# Designing a nanobody against an archaeal thioredoxin family protein

The site on this archaeal thioredoxin family protein mixes hydrophobic side chains with glutamates and lysines, spread over loops and a helix. A binder has to cover the greasy parts while leaving nearby charged and polar groups with either a partner or access to water.

Target sequence: MKNIVDIQAEDFDDEIKSNNPVVVEFWIKSCGNCKKFKPIYETLSEIFGGRLKFTRINMFESVKNLRLAEGLGVEETPTVKLFQKSKEIGEIVGFKRLEAATEEIKKIVKKSN

Starting nanobody (VHH): QVQLVETGGGLVQPGGSLRLSCTASGFTFSDGFMTWYRQAPGKQRELVAVIDVATDKKNYTDSVRGRFTISRDNTKNMVYLQMNSLKPEDTAVYYCNVFFNKSWGQGTQVTVSS

Folding the sequences together gives this model.
Amino acid sequence: MKNIVDIQAEDFDDEIKSNNPVVVEFWIKSCGNCKKFKPIYETLSEIFGGRLKFTRINMFESVKNLRLAEGLGVEETPTVKLFQKSKEIGEIVGFKRLEAATEEIKKIVKKSN
Amino acid sequence: QVQLVETGGGLVQPGGSLRLSCTASGFTFSDGFMTWYRQAPGKQRELVAVIDVATDKKNYTDSVRGRFTISRDNTKNMVYLQMNSLKPEDTAVYYCNVFFNKSWGQGTQVTVSS
């Protein structure tokens, strides 16, 4: 995933401070919807590349990653959250097709202006 | 609704062992985790161990790594926490849960005291 950065809970606070929006996918390897969403998330990173930074957190990789996701209210995988200047500005919960996910990201970014 | 029953707690001396058991009923997993948490008096509940239901992969908080083992028995619909080399700081009420579930069982008390 060339345009998508795998990050850990330890990186999270520094990543979301960015003036430009940061997109964070919370996912697990064994999740069927996460597998189906992978190519869509890659395409989203290409569509919005240069304007938004795309990252993801494997929730199962550490207890700290799972605790971060729980503290953020993640209740379903995949869940995509958008952050800007350390503030959550929106989310996309569950599997979404490319067209729907694209329109949701546009709406979220527009409202955060 | 998911029903969670924890058993196997008790009083042990430092260095001792206990095996906790968890029954989770009313639940069907295709994805997710089974978890153990603990809560000491006056402290927030903390995650201790997790097992991926689909793959049996396991992870632990640093303070218990190498001492605690999470496991499950598919034939009995049970999840276990084997706790070895117990320390006074492991004293807490222990809870099991499943990912996404907001309800908790009564827990099981573990007391490690000389």

Residues are numbered sequentially along each chain, with no antibody numbering scheme. All structures and binding effects here are model predictions, not experimental findings. Each round is compared with the baseline, the best design up to that point.

## The binder's three loops

Round 1. If p.Asp52Lys is introduced into CDR2, binding is predicted to weaken. The edit reverses a charge, but neither this variant nor the starting design has a reliable docked position, so contacts cannot explain the loss. The starting design remains the baseline.

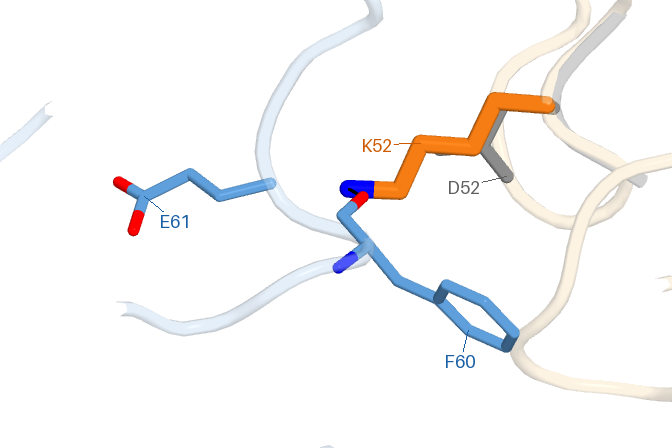
The site of p.Asp52Lys near target Phe60 and Glu61, with the old binder laid onto the new pose, the old side chain gray, the new one orange and target residues blue. In every panel, a dashed line is a polar contact in that particular model; some don't hold up in repeat predictions, and the text doesn't count them.

Round 2. Predicted affinity following p.Phe100Ala turns out about the same, and the edit is not kept. CDR3 loses an aromatic ring, but with the binder's placement uncertain before and after, this says little about the ring's value in a settled interface.

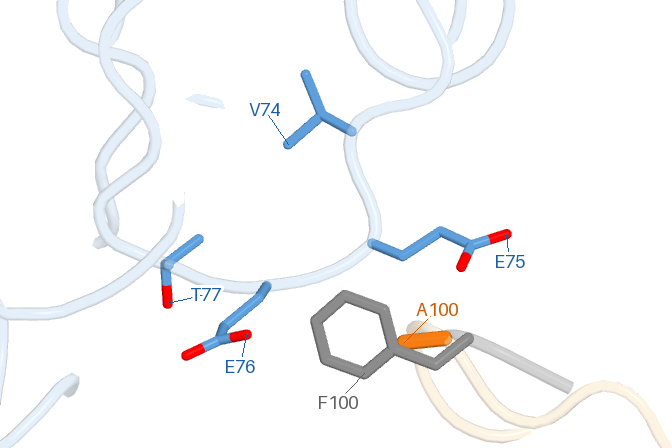
The site of p.Phe100Ala beside target Val74, Glu75, Glu76 and Thr77.

Round 3. For the p.Phe33Ile+p.Asp52Arg variant, modelled affinity falls and the baseline stands. There is still no dependable pose. Both positive replacements for binder Asp52 have now fared worse, which may mean the charge is unwelcome, although here the loss of a CDR1 ring could equally be responsible.

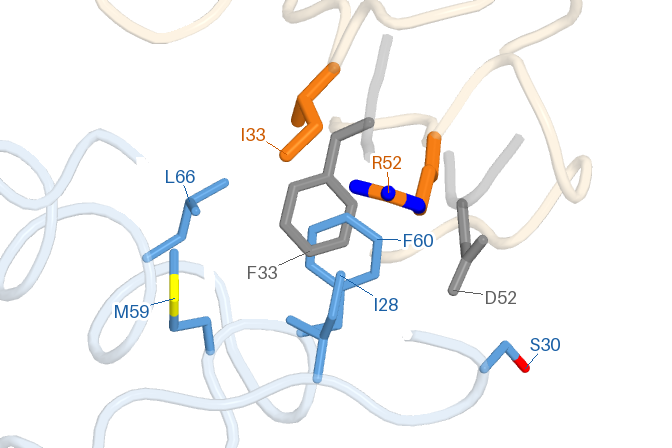
The sites of p.Phe33Ile+p.Asp52Arg with target Ile28, Ser30, Met59, Phe60 and Leu66.

Round 4. With p.Phe99Asn, the binder appears in the model to bind less tightly, so the edit is dropped. A small amide gives CDR3 less hydrophobic surface to bury, but neither version docks clearly enough to test that explanation.

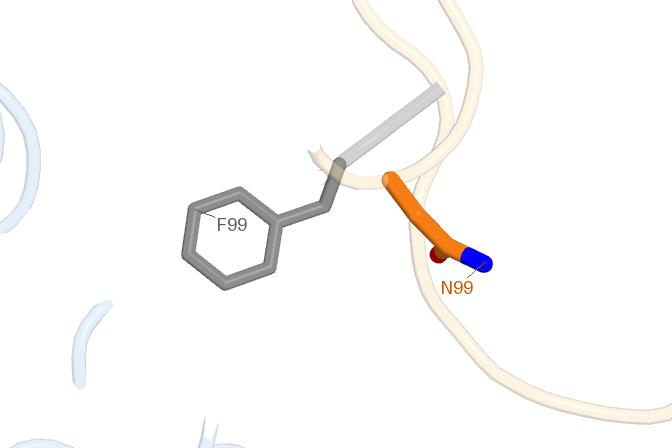
The site of p.Phe99Asn, with the old binder laid onto the new pose and no target residue close enough to draw.

## CDR2, CDR3 and the surface around target Phe60

Round 5. If p.Val50Leu is introduced into CDR2, binding is predicted to improve. The binder now settles into a defined pose, with Leu50 against target Phe60 and Val63. Leucine reaches one carbon farther than valine, which plausibly lets it fill the space against these hydrophobic side chains. This variant becomes the baseline.

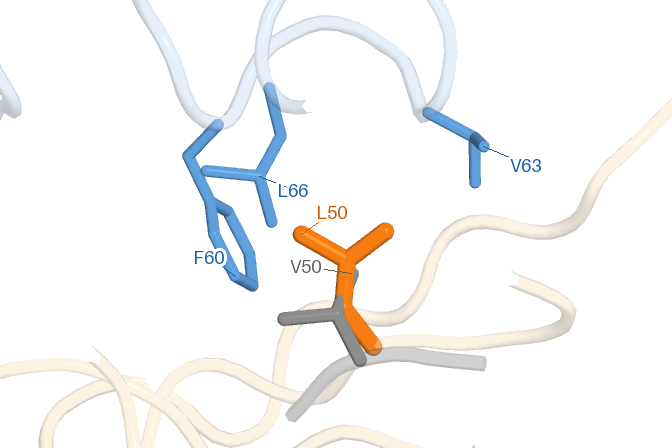
The site of p.Val50Leu with target Phe60, Val63 and Leu66.

Round 6. Computed affinity following p.Phe99Val+p.Phe100Lys turns out much lower. In the baseline, binder Phe99 rests on target Met59 and Leu66, while binder Phe100 lies along target Glu75 and Glu76. Lysine might seem a natural partner for those acids, but with both rings gone the pose is no longer reliable. The two effects cannot be separated, and neither edit is kept.

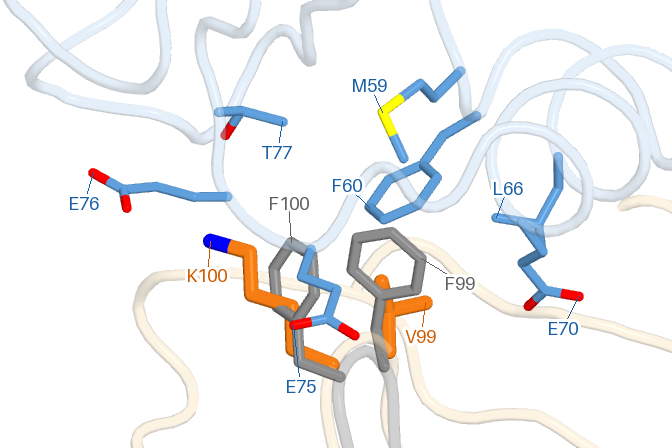
The sites of p.Phe99Val+p.Phe100Lys with target Met59, Phe60, Leu66, Glu70 and Glu75 to Thr77.

Round 7. For the p.Asn59Ile+p.Phe99Leu variant, predicted affinity falls sharply. Binder Asn59 in CDR2 normally hydrogen-bonds to the backbone of target Phe60 and Glu61 and touches Ser62. An isoleucine side chain cannot make those bonds, and leucine simultaneously replaces the ring lying on target Met59 and Leu66. The defined pose is lost, with either edit a possible cause, and the baseline stands.

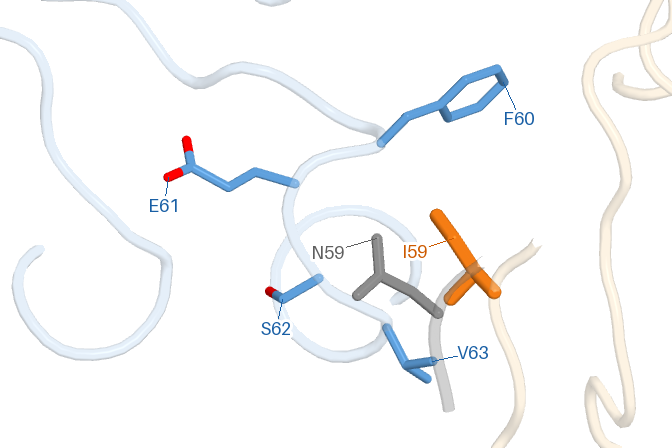
The site of p.Asn59Ile with target Phe60, Glu61, Ser62 and Val63.

Round 8. With p.Ile51Gln+p.Phe99Asp, the binder is expected to bind less tightly. Binder Ile51 in CDR2 only grazes target Phe60, whereas binder Phe99 covers target Met59 and Leu66. A carboxylate is costly to bury against such side chains, which may be why the docking becomes uncertain, though the glutamine could contribute. Both edits are discarded.

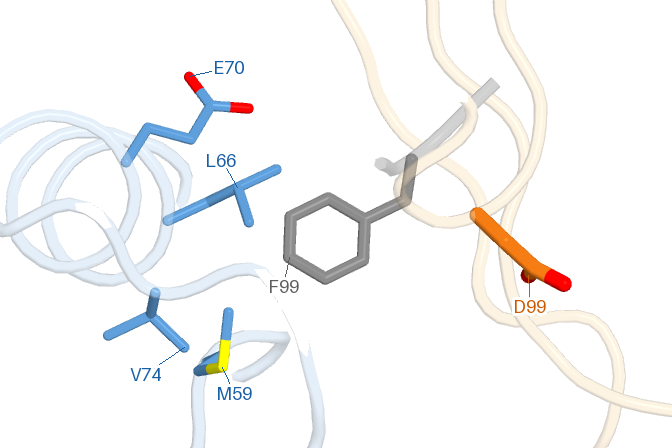
The site of p.Phe99Asp with target Met59, Leu66, Glu70 and Val74.

## The surface around target Ile28 and Ser30

Round 9. If p.Ala54Glu+p.Phe100Val is introduced, predicted binding stays about the same. In CDR2, Ala54 just brushes target Ser30, while Glu54 packs against it and forms a salt bridge with target Lys35. In CDR3, Val100 keeps the contact with target Glu75 but not Glu76. Binder Asn59 also loses its bond to the backbone of target Glu61. Gains and losses may cancel, and the pair is not carried forward.

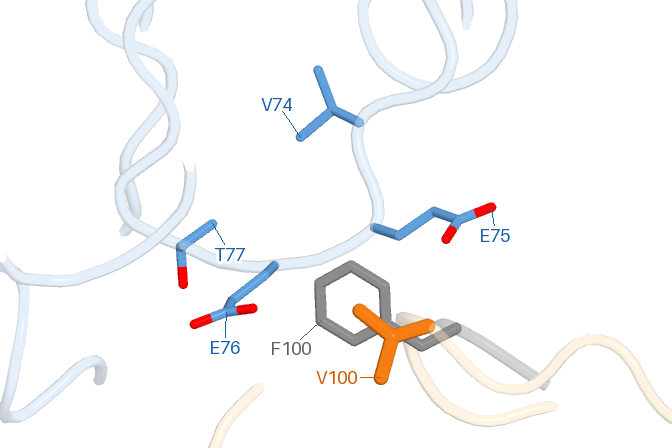
The site of p.Phe100Val beside target Val74, Glu75, Glu76 and Thr77.

Round 10. Modelled affinity following p.Gly32Ser turns out lower, and the edit is dropped. Binder Gly32 in CDR1 makes only glancing contact with target Ile28 and Ser30, yet serine leaves the complex without a trustworthy pose. The loop may need glycine's backbone freedom, or there may be no room for a side chain.

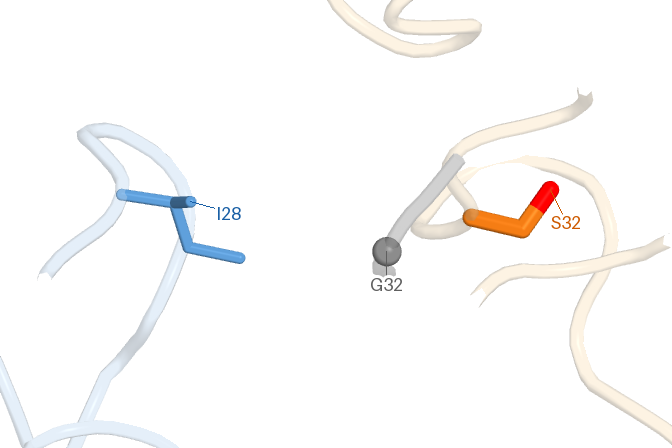
The site of p.Gly32Ser next to target Ile28.

Round 11. For the p.Phe33His+p.Phe99Leu variant, predicted affinity rises. Binder Phe33 touches target Ile28, Phe60 and Leu66. His33 keeps the first two contacts and adds a hydrogen bond to target Ser30, as a flat ring with polar nitrogens can. Binder Leu99 lies on target Phe60, where Phe99 lay on Met59 and Leu66.

Neighbors take over those surfaces: binder Leu50 reaches target Leu66, and binder Phe100 reaches target Met59. Binder Lys57 also gains a salt bridge with target Glu61. Leu99 was part of the much weaker prediction in round 7, so its value may depend on its surroundings. Neither edit can be credited alone, and both enter the baseline.

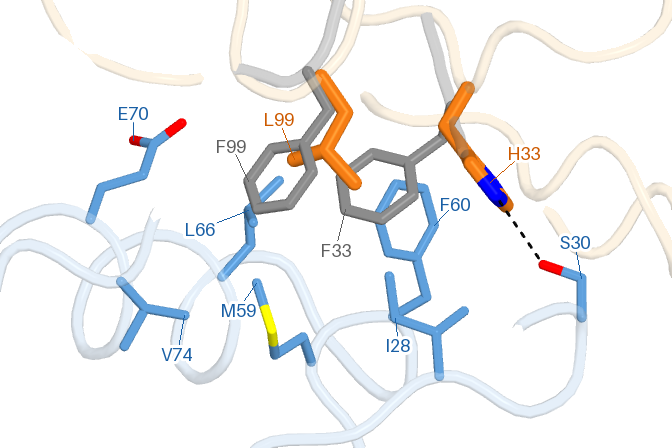
The sites of p.Phe33His+p.Phe99Leu with target Ile28, Ser30, Met59, Phe60 and Leu66.

## Binder position 59 and target Ser62

Round 12. With p.Asn59Ile alone, the binder appears in the model to bind less tightly. Asn59 bonds to the backbone of target Phe60 and touches Ser62, while Ile59 gives up the bond and contacts target Ser62 and Val63. Binder Asp52 gains a hydrogen bond to target Ser30, but binder Leu50 loses target Val63 and Leu66, and binder Ala54 loses target Ser30. The branched side chain seems to push CDR2 out of its fit. The edit is not kept.

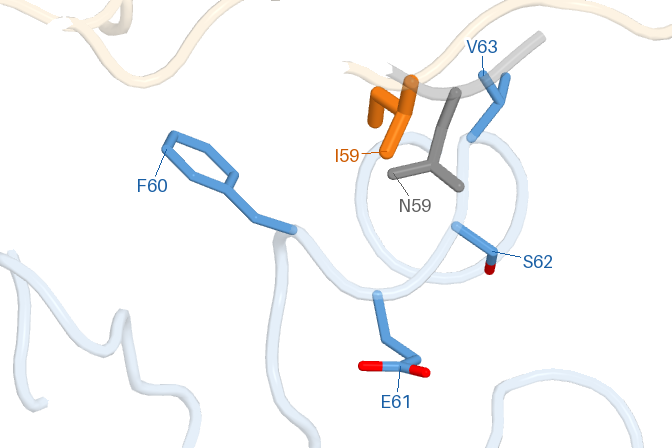
The site of p.Asn59Ile with target Phe60, Glu61, Ser62 and Val63.

Round 13. If p.Asn59Ile+p.Asn101Asp is introduced, binding is predicted to weaken greatly, and the baseline stands. Binder Asn101 in CDR3 has no persistent target contact, yet the pair abolishes the defined pose that Ile59 alone retains. This points to an added cost from Asp101, perhaps because it brings negative charge toward target Glu75 and Glu76.

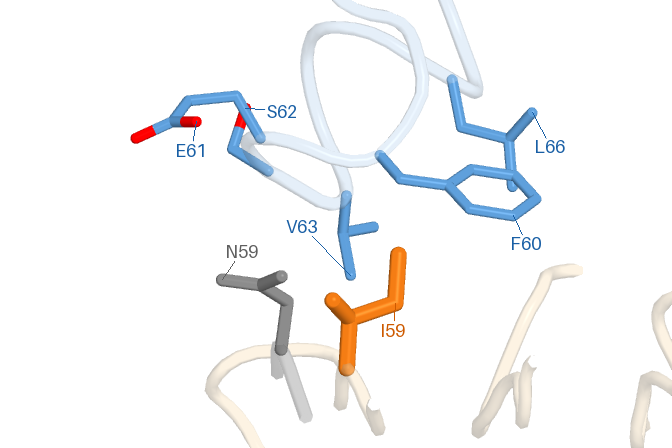
The site of p.Asn59Ile with target Phe60 to Val63 and Leu66.

Round 14. Predicted affinity following p.Thr28Ser+p.Asn59Ala turns out higher. Binder position 28, in CDR1, makes no lasting contact as either residue. Ala59 still touches target Ser62 but lacks asparagine's bond to the Phe60 backbone, and binder Lys57 now also packs against target Glu61.

That backbone bond is evidently dispensable here, which suggests that isoleucine's trouble is its bulk and that a small residue lets CDR2 sit closer. A contribution from binder Ser28 cannot be excluded. Both edits join the baseline.

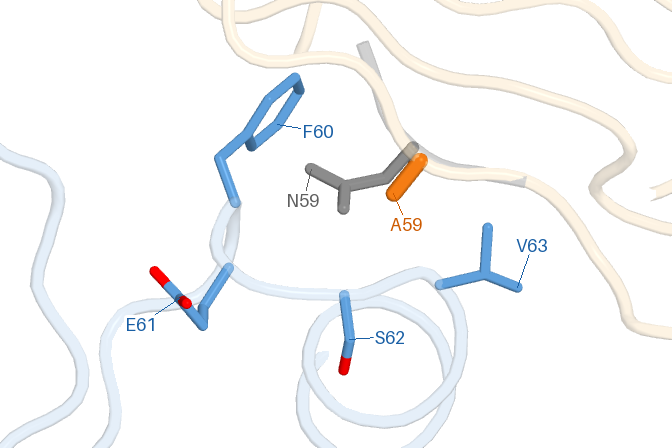
The site of p.Asn59Ala with target Phe60, Glu61, Ser62 and Val63.

## The acidic target loop and the interface rim

Round 15. For the p.Phe100Trp+p.Asn101Asp variant, computed affinity falls steeply. Like Phe100, binder Trp100 covers target Met59, Glu75, Glu76 and Thr77, and it adds a hydrogen bond to the backbone of target Val74. Binder Leu99 gains contact with target Leu66.

However, the salt bridge from binder Lys102 to target Glu75 disappears. Asp101 has no stable target contact, but it could repel the acidic loop or draw Lys102 away. That would fit round 13, although tryptophan may share the blame. Neither edit is retained.

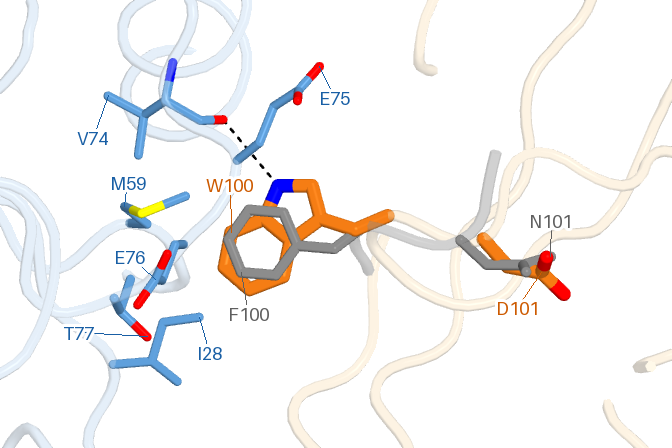
The sites of p.Phe100Trp+p.Asn101Asp with target Ile28, Met59 and Val74 to Thr77.

Round 16. With p.Lys58Thr, the binder is expected to bind less tightly, so Lys58 stays. Neither residue at this CDR2 position touches the target consistently, and the contacts do not explain the result. Loop shape or the lost positive charge may matter.

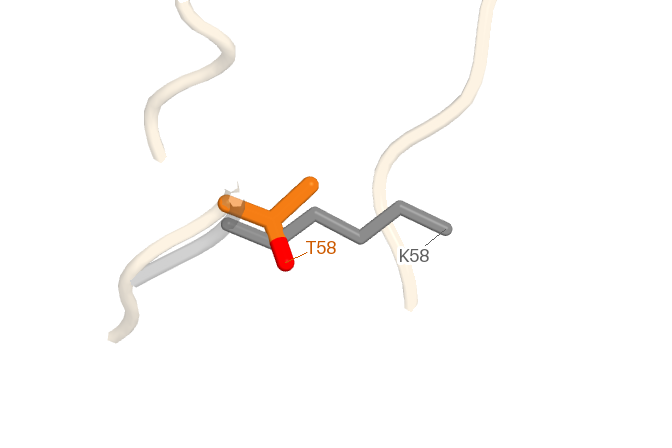
The site of p.Lys58Thr, with no target residue close enough to draw.

Round 17. If p.Ser30Lys+p.Phe100Trp is introduced, binding is predicted to weaken. Binder position 30, in CDR1, stays clear of steady contact either way. Trp100 adds target Val74 to the surface Phe100 covers, but binder His33 loses its contact with target Ile28. The larger ring may shift the binder, though the lysine's role is not isolated. The baseline stands.

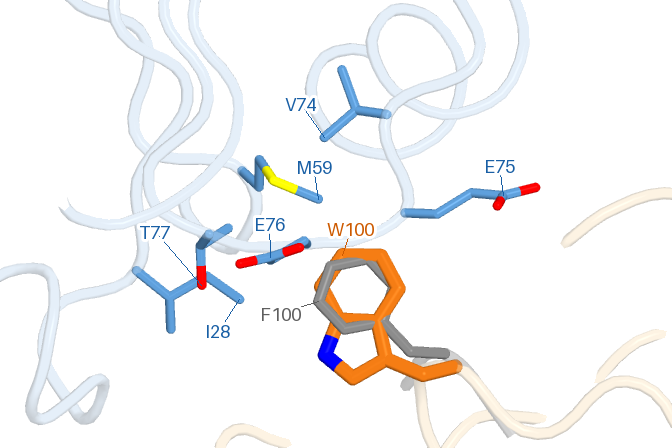
The site of p.Phe100Trp with target Ile28, Met59 and Val74 to Thr77.

## What the target wants from a binder

The best design is the round 14 baseline, carrying p.Thr28Ser+p.Phe33His+p.Val50Leu+p.Asn59Ala+p.Phe99Leu. Its predicted binding is far better than that of the starting design, and its modelled interface is moderately confident.

Final sequence: QVQLVETGGGLVQPGGSLRLSCTASGFSFSDGHMTWYRQAPGKQRELVALIDVATDKKAYTDSVRGRFTISRDNTKNMVYLQMNSLKPEDTAVYYCNVLFNKSWGQGTQVTVSS

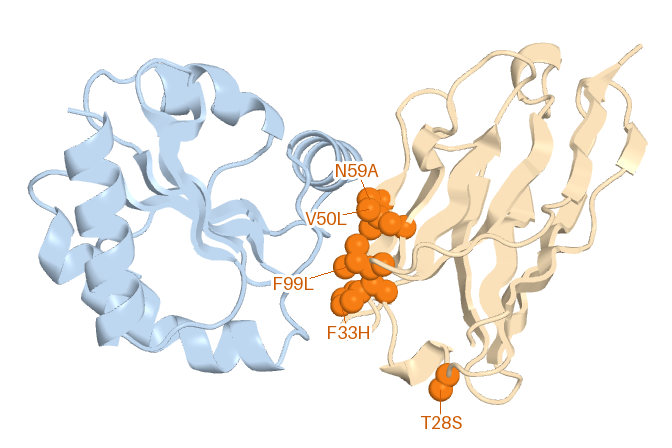
The whole final complex, with the target pale blue, the binder pale orange and side chains that differ from the start shown as orange spheres.

The predictions favor hydrophobic cover for target Phe60, Val63 and Leu66. Binder Leu50 touches all three, and it is the only edit that improves predicted binding on its own. Binder framework residue Leu47 shares Val63 and Leu66, while binder Leu99 and Asp52 lie against Phe60. A polar ring at binder position 33, introduced together with Leu99, suits the border where target Ile28 and Phe60 meet Ser30.

Around this center, the models favor small residues at binder positions 32 and 59, and phenylalanine at 100 spanning target Met59 and Glu75 to Thr77. The target's acids find partners: Glu61 with binder Lys57, Glu75 with binder Lys102, and Glu70 through a hydrogen bond with framework Tyr37.

The predictions argue against isoleucine at binder position 59, aspartate at 101, serine at 32 and threonine at 58. More tentatively, they disfavor positive charge at 52, polar residues at 99 and tryptophan at 100. An added contact tends not to help when the binder gives up others to make it.